The target is a helix-turn-helix domain-containing protein from Actinomycetes.

Target sequence: MSEAADRNPRVRLTSSSETGRAALATTDAAYYIGLAPATLKKWRVTGDGPPYVKIGTRIVYLVEDLHAWLLAHRIK

Starting antibody Fv, with heavy chain (HC) and light chain (LC) each numbered sequentially: VH: QVQLQHSGGGLEQPGGSLRISCAASGFTVSDSKMSWVRQAPGKGLQWVSTIIIAIGMIHYADSVRGRFTVSRDTSKNMVYLQMNSLRVEDTALYYCVKTEFDDSFWGQGTLVTVSS VL: DIQMTQSPATLSVSPGETVTLSCRASQSVDNDVAWYRHKAGQAPMILVSGEFTRASGAPARFSGSGYGTEFTLTITSLQSEDFAVYYCLQYYIPRPTFGQGTKVEVK

Co-folded model of the target and the binder:
Amino acid sequence: MSEAADRNPRVRLTSSSETGRAALATTDAAYYIGLAPATLKKWRVTGDGPPYVKIGTRIVYLVEDLHAWLLAHRIK
Amino acid sequence: QVQLQHSGGGLEQPGGSLRISCAASGFTVSDSKMSWVRQAPGKGLQWVSTIIIAIGMIHYADSVRGRFTVSRDTSKNMVYLQMNSLRVEDTALYYCVKTEFDDSFWGQGTLVTVSS
Amino acid sequence: DIQMTQSPATLSVSPGETVTLSCRASQSVDNDVAWYRHKAGQAPMILVSGEFTRASGAPARFSGSGYGTEFTLTITSLQSEDFAVYYCLQYYIPRPTFGQGTKVEVK
Repeated sequence: MSEAADRNPRVRLTSSSETGRAALATTDAAYYIGLAPATLKKWRVTGDGPPYVKIGTRIVYLVEDLHAWLLAHRIK
Repeated sequence: QVQLQHSGGGLEQPGGSLRISCAASGFTVSDSKMSWVRQAPGKGLQWVSTIIIAIGMIHYADSVRGRFTVSRDTSKNMVYLQMNSLRVEDTALYYCVKTEFDDSFWGQGTLVTVSS
Repeated sequence: DIQMTQSPATLSVSPGETVTLSCRASQSVDNDVAWYRHKAGQAPMILVSGEFTRASGAPARFSGSGYGTEFTLTITSLQSEDFAVYYCLQYYIPRPTFGQGTKVEVK
């Protein structure tokens, strides 16, 4: 179980090999933040939404960026 | 270089249990999207389950939900499929798959046979 | 779940021909479709995926097209290793589904 563990109430840490940094394709990133993939695709065009990384034609979202984006949009 | 090594296949009776394993090298399973895909004799490919360890995401096909459990051992860089309450229709060649955006990497598969 | 339906079920062709395989989704999947070639006795091989990017190691003769619900894979100048079963896969949602396959066989 890593930092975004499924049902693990505590992340089980291995010695010096912490869970690595995850990069998500659009479908999984959208699921992770509770949105449709089409929304993230539209936001890339409009300049809204979470940051992403473009490597050639590939679009990836970093898990920590998605998490930070969610925190920034929390409403009291 | 990405490699996926299968083990644990074999013959079981209906209602039995079996665990199959996938040892990964050339990448870290905790950073990856890992899936199980199966092919029954004479049939097409069927997705079984997916795990993304980093976000704790696990999904199952309806035909196996409640009977199969995906797990991992990150210290050994392995993914497992625990198959309980086996049925004859679970007979298939089971592939471990690493999905990487525009590519996928497949093991050779391990055969699971369920018969009386 | 999203159903993927392939046609034809079987295609009999000669080497060197250009062929087009079809895949239809039960709902829009944008262009989140991948195509696989599966030769008997070998693991499936991904050919093209999202926005029809050719996978690493896939020959240039393979190209994909489509958006929404209708998708095609085109194989130009069919080679002997292309006589195999082909699958489309949607990955628009986290529970992907394969089509039932199209067998391409020698005439």

All structures and binding outcomes here are computed predictions, and none is an experimental measurement.

## Candidate 1

With HC G56->S in CDR-H2 and LC D30->G in CDR-L1, the binder is predicted to track the starting design closely. HC position 56 makes no steady contact as either residue, while glycine at LC position 30 gives up a salt bridge to target K41.

The pose shifts: LC Y92 trades its backbone hydrogen bond to target T27 for packing on target P37, and LC P94 leaves T27. Gains and losses may roughly cancel. The starting design remains the current lead.

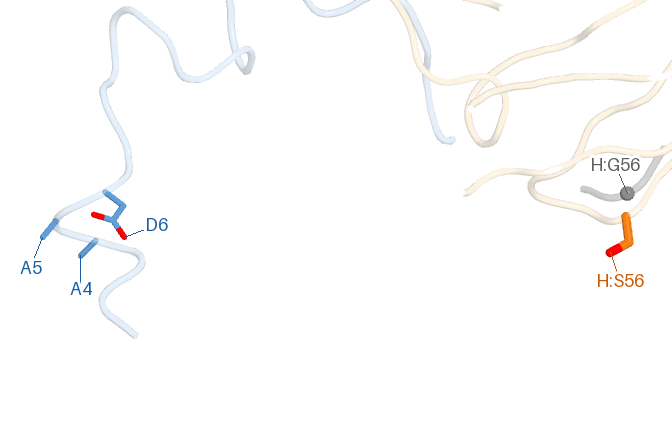
HC G56->S near target A4, A5 and D6, with the old side chain in gray, the new one in orange and target residues in blue. Only one of the repeated predictions is pictured each time, with dashes for its possible hydrogen bonds; the text follows the consensus of the predictions, so the two can differ.

## Candidate 2

The model suggests that HC I55->F in CDR-H2 and LC D32->E in CDR-L1 leave affinity far lower than before. In the current lead, HC I55 packs against target L24, Y32 and V63, and LC D32 forms a salt bridge with target K41.

Both replacements are larger and could crowd their partners, but the candidate has no reliable pose in which to check this. Neither is kept.

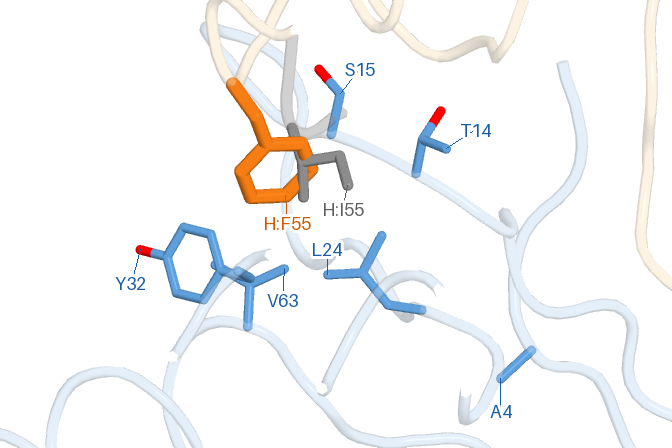
HC I55->F with target residues including L24, Y32 and V63.

## Candidate 3

HC I55->V and G56->D in CDR-H2, together with LC Y91->K and I93->Y in CDR-L3, likely favor complex formation. The smaller HC V55 releases target L24 but still covers Y32 and V63, and HC D56 makes no steady contact. LC K91 loses the backbone hydrogen bond to target T27, while LC Y93 brushes target Y31 instead of T27.

As the pose shifts, HC M57 gains packing on target D28 and LC Y92 on target P37. HC H59 leaves target Y31, and LC Y92 and P94 lose their contacts with target T27. The benefit may come from this overall reseating, and no single mutation can claim it. This candidate becomes the current lead.

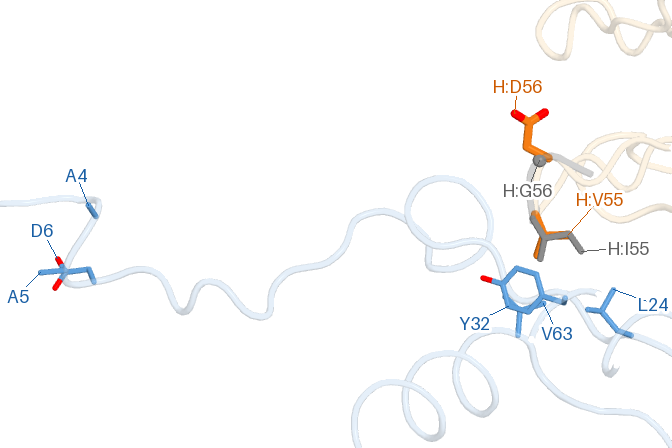
HC I55->V and G56->D with target A4, A5, D6, L24, Y32 and V63.

## Candidate 4

The variant carrying HC F101->M in CDR-H3 and LC D32->L shows greatly reduced predicted binding. The ring of HC F101 lies against target A23, L24, A25, R58 and V60, whereas the flexible methionine reaches R10, A25 and R58. LC L32 cannot pair with the charge of target K41, and packing on target T27 fades to a slight touch.

The loss of a broad aromatic surface, the loss of a salt bridge, or both could explain the drop. The current lead stands.

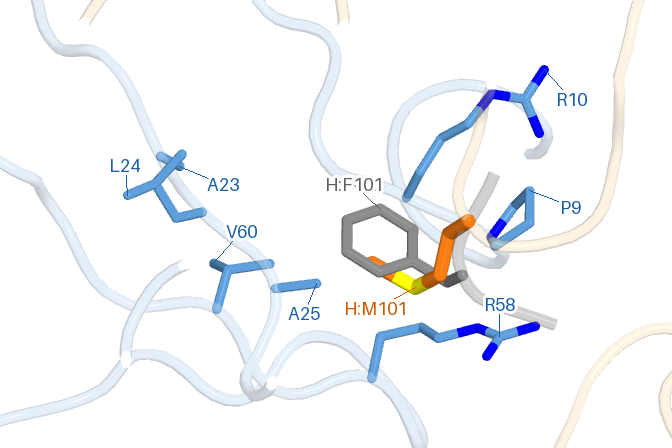
HC F101->M with target residues including R10, A23, L24, A25, R58 and V60.

## Candidate 5

Combining HC S104->E in CDR-H3 with LC N31->D in CDR-L1 gives a predicted affinity gain. HC position 104 has no steady contact before or after. At LC position 31, a hydrogen bond to target K41 becomes a salt bridge, with almost no change in side-chain size.

Extra negative charge beside this lysine is the most plausible explanation, although the mutations are not tested separately. HC F101 loses target A25 as the pose adjusts. Both mutations enter the current lead.

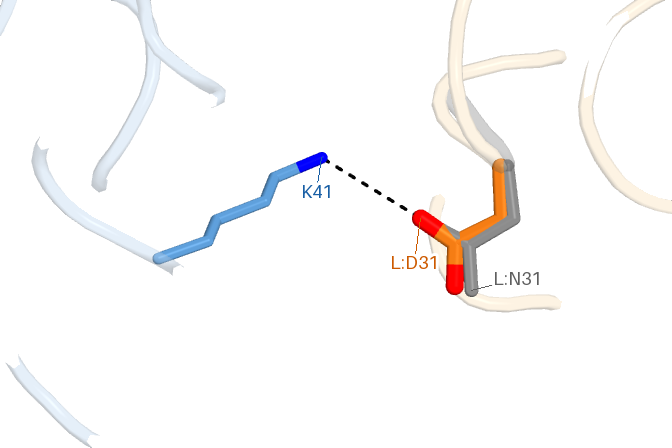
LC N31->D beside target K41, with the old binder laid onto the new pose.

## Candidate 6

With HC S32->D in CDR-H1, HC F101->Y, LC D31->T and LC Y92->F in CDR-L3, the binder is expected to fall far below the current lead. HC position 32 stays out of contact, and HC Y101 preserves packing on target R58 and V60.

LC T31, however, loses the salt bridge to target K41. LC F92 retains a backbone hydrogen bond to target Y31 and packing on P37, but lacks the hydroxyl that presumably bonded to the backbone of target A38, and stops packing there too. HC I52 also leaves target L24. The LC losses seem the likelier causes, and none of the mutations is kept.

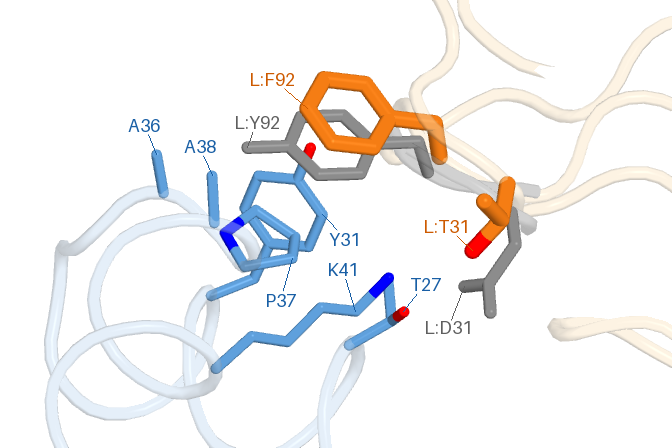
LC Y92->F and D31->T with target T27, Y31, A36, P37, A38 and K41.

## Candidate 7

According to the model, HC E100->I in CDR-H3 and the reversion LC Y93->I lower affinity. HC position 100 makes no steady contact either way, and LC position 93 loses only a slight touch on target Y31.

In the shifted pose, HC H59 regains target Y31, but LC Y92 loses its hydrogen bonds to target Y31 and A38. Residues with little contact of their own may therefore matter by positioning a neighbor. The current lead is retained.

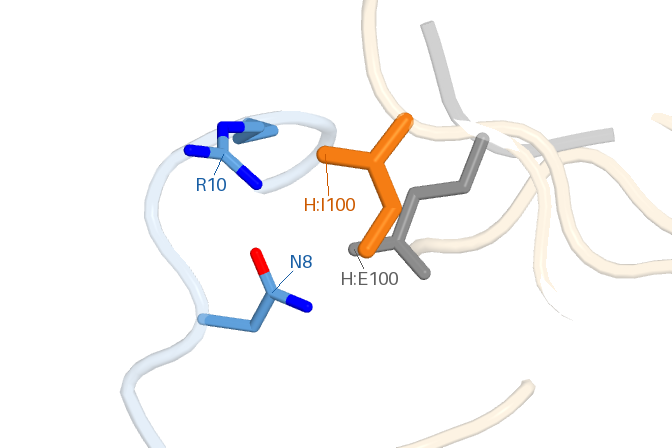
HC E100->I near target N8 and R10.

## Candidate 8

HC I52->N and M57->H in CDR-H2, with LC K91->Q and P94->F in CDR-L3, are predicted to strongly disfavor complex formation. In the current lead, HC I52 packs on target L24 and D28, and HC M57 on target D28, Y31 and Y32. LC P94 rests on target Y31, while LC K91 only grazes target T27.

The mutations make the HC packing surface more polar and remove a proline that may shape CDR-L3. No dependable pose emerges, so these explanations remain conjecture, and the candidate is dropped.

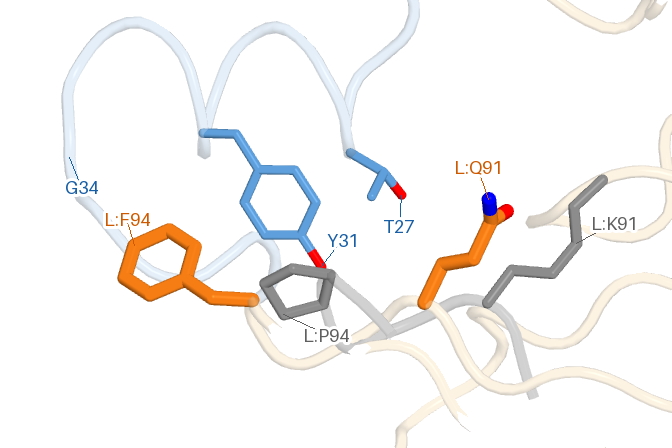
LC P94->F and K91->Q with target T27, Y31 and G34.

## Candidate 9

The LC D32->Q, LC P94->V variant shows much weaker binding in the model. LC V94 still packs on target Y31, but the neutral LC Q32 loses the salt bridge to target K41 and merely brushes T27.

The missing charge is the more visible defect, though replacing proline could also alter the loop. The current lead is unchanged.

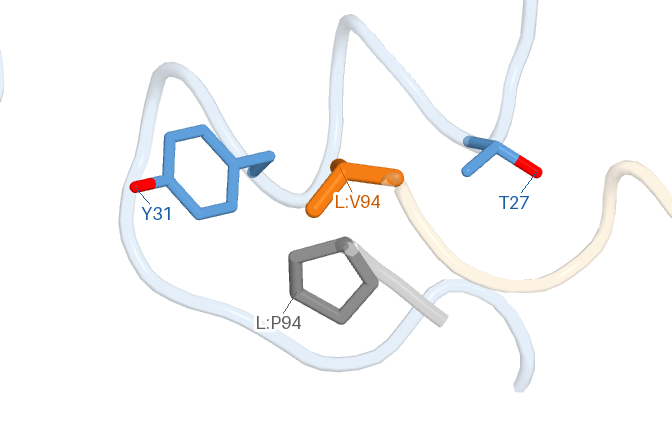
LC P94->V with target T27 and Y31.

## Candidate 10

Pairing HC K33->R in CDR-H1 with the reversion HC V55->I gives a predicted affinity loss. Like lysine, HC R33 packs on target D28 and forms a salt bridge with it. HC I55 adds target L24 to its contacts with Y32 and V63, but HC I52 loses L24 as the pose moves.

The larger side chains may fit less comfortably, although the contacts alone do not explain the decline. HC K33 and V55 stay.

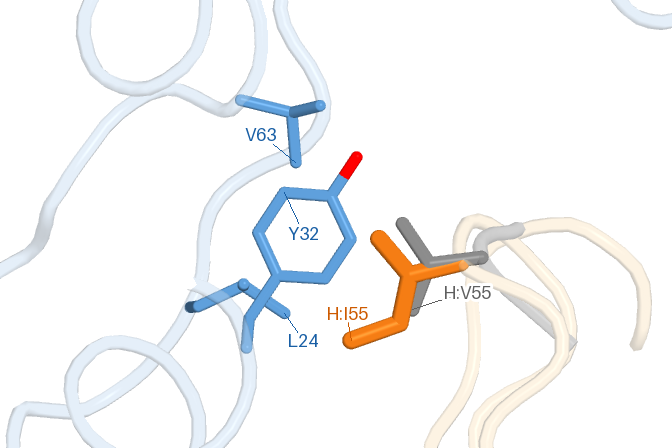
HC V55->I with target L24, Y32 and V63, the old binder laid onto the new pose.

## Candidate 11

With LC D30->N and LC E51->A in CDR-L2, the binder is predicted to underperform the current lead. LC N30 gives up the salt bridge to target K41 and only skims A38 and K41. LC A51 loses the glutamate's marginal contacts with target K41 and R44. Farther away, HC D102 loses its salt bridge to target R58.

Candidate 1 tolerates the removal of LC D30, so the cost here may depend on the changed pose or on the combined loss of charge. This pair is set aside.

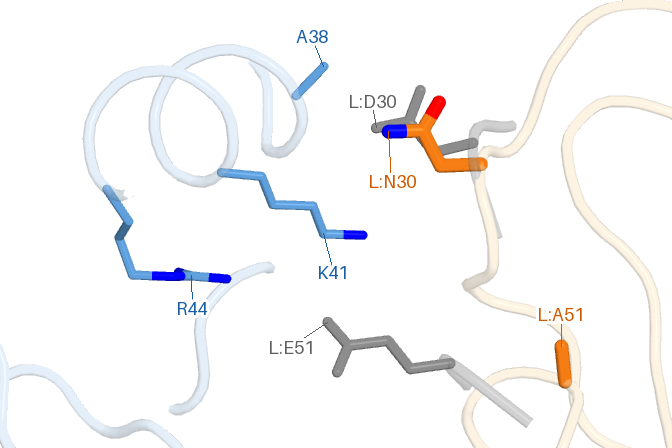
LC D30->N and E51->A with target A38, K41 and R44.

## Candidate 12

The model suggests that HC K33->N, HC F101->Y and D102->Y in CDR-H3, and LC Y93->F leave affinity far lower. In the current lead, HC K33 pairs with target D28 and HC D102 with target R58. HC F101 packs on target R58 and V60, and LC Y93 lightly touches target Y31.

Removing the charged HC partners is plausibly more disruptive than the aromatic exchanges, but the pose is too uncertain to confirm this. The current lead holds.

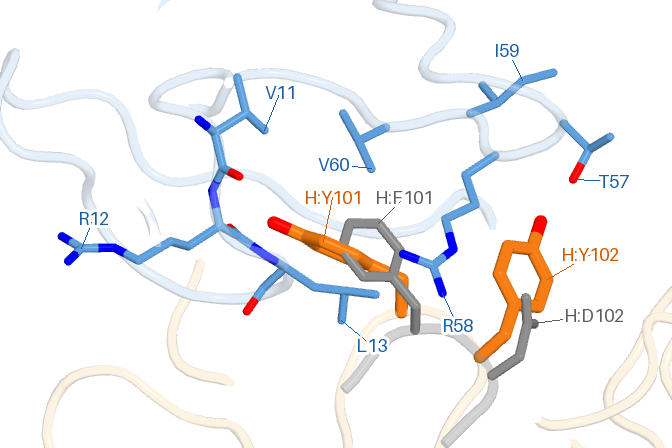
HC F101->Y and D102->Y with target residues including R58 and V60, the variant laid onto the earlier design's pose.

## Candidate 13

HC D102->E together with LC E51->A likely favors complex formation. HC E102 preserves the salt bridge to target R58 with a longer side chain, while LC A51 again drops the faint contacts with target K41 and R44.

Glutamate's extra reach may suit the shifted pose, though no new contact accounts for the gain. Since LC E51->A also occurs in candidate 11, its effect evidently cannot be read apart from the accompanying mutation. Both mutations join the current lead.

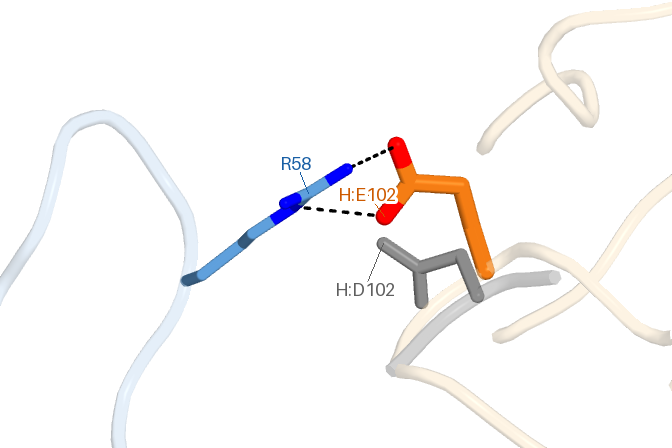
HC D102->E beside target R58.

## Candidate 14

The variant with HC D31->Y in CDR-H1 and HC I52->L shows essentially unchanged predicted binding. HC Y31 packs on target T14 and S15, where aspartate only grazed R10, and HC F101 picks up target V11. HC L52 keeps target D28 but loses L24.

New peripheral packing may offset that loss, or neither may matter much. The current lead remains.

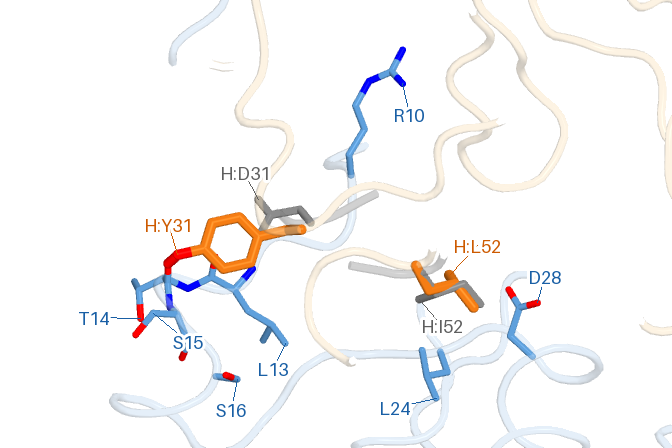
HC D31->Y and I52->L with target residues including R10, T14, S15, L24 and D28.

## Candidate 15

HC S30->T and K33->R in CDR-H1, HC D103->F in CDR-H3 and LC Y92->A give a large predicted affinity loss. HC T30 newly brushes target E18 and T19. HC R33 keeps the salt bridge to target D28 without the packing, and HC F103 loses a slight touch on target R58. LC A92 gives up the hydrogen bonds and packing around target Y31, P37 and A38, leaving only faint contact with T27 and P37.

HC M57 and H59 gain target Y31, but HC I52 leaves target L24, and the salt bridges from HC E102 to target R58 and LC D31 to target K41 break. Removing the tyrosine may unseat the wider interface, though the other mutations could contribute. None is carried forward.

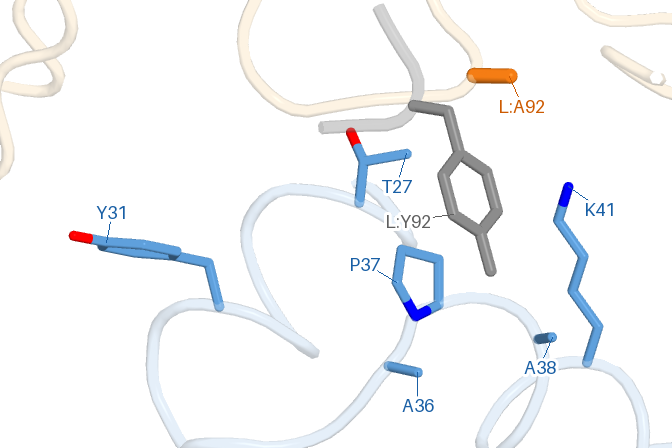
LC Y92->A with target T27, Y31, A36, P37, A38 and K41.

## Candidate 16

With HC E102->F and LC D32->S, the binder is expected to perform far worse than the current lead. HC F102 packs against target R58 in place of a salt bridge, and LC S32 loses its salt bridge to target K41, only grazing that residue and T27.

HC D31 gains packing on target S15, while LC Y92 stops packing on target A38. The added packing apparently cannot replace the charge pairs, and both mutations are discarded.

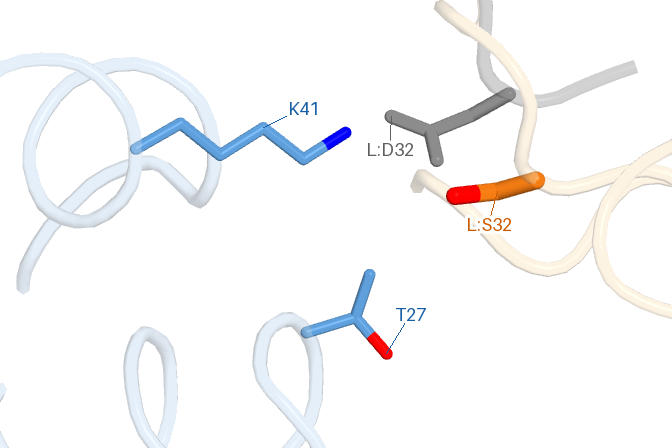
LC D32->S with target T27 and K41.

## The final design

Candidate 13 is the best overall, with a confidently modelled interface and predicted binding far better than the start. It carries HC I55->V, G56->D, D102->E and S104->E, and LC N31->D, E51->A, Y91->K and I93->Y.

Final sequence: VH: QVQLQHSGGGLEQPGGSLRISCAASGFTVSDSKMSWVRQAPGKGLQWVSTIIIAVDMIHYADSVRGRFTVSRDTSKNMVYLQMNSLRVEDTALYYCVKTEFEDEFWGQGTLVTVSS VL: DIQMTQSPATLSVSPGETVTLSCRASQSVDDDVAWYRHKAGQAPMILVSGAFTRASGAPARFSGSGYGTEFTLTITSLQSEDFAVYYCLQKYYPRPTFGQGTKVEVK

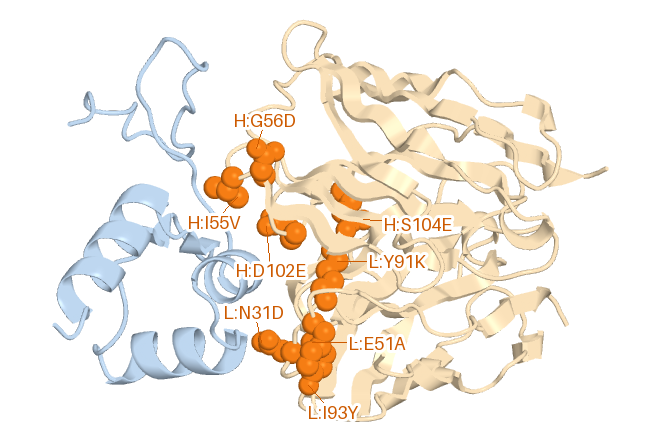
The whole final complex, with the target in pale blue, the binder in pale orange and side chains that differ from the start as orange spheres.

## What this target wants from a binder

The predictions favor complementary charges. Target K41, on a helix, is met by aspartates at LC positions 30, 31 and 32. Every candidate that replaces LC D32 fares far worse, although each also carries another mutation. Target R58, on a strand, favors an acid at HC position 102, with glutamate in the best design. Target D28 pairs with HC K33, and neither candidate with arginine there improves on it.

Between these charges, the predictions favor compact nonpolar residues: HC I52 on target L24 and D28, HC V55 on target Y32 and V63, HC M57 on target D28 and Y32, and LC P94 on target Y31. Aromatic rings suit HC F101, against target R58 and V60, and LC Y92, which combines packing on target P37 and A38 with hydrogen bonds to Y31 and A38.

The modelled results argue against neutralizing LC D32 or the HC salt-bridge partners, enlarging HC position 55, making the CDR-H2 packing surface polar, or stripping LC Y92 of its hydroxyl or ring. Because all mutations are tried in combination, each of these preferences is an inference.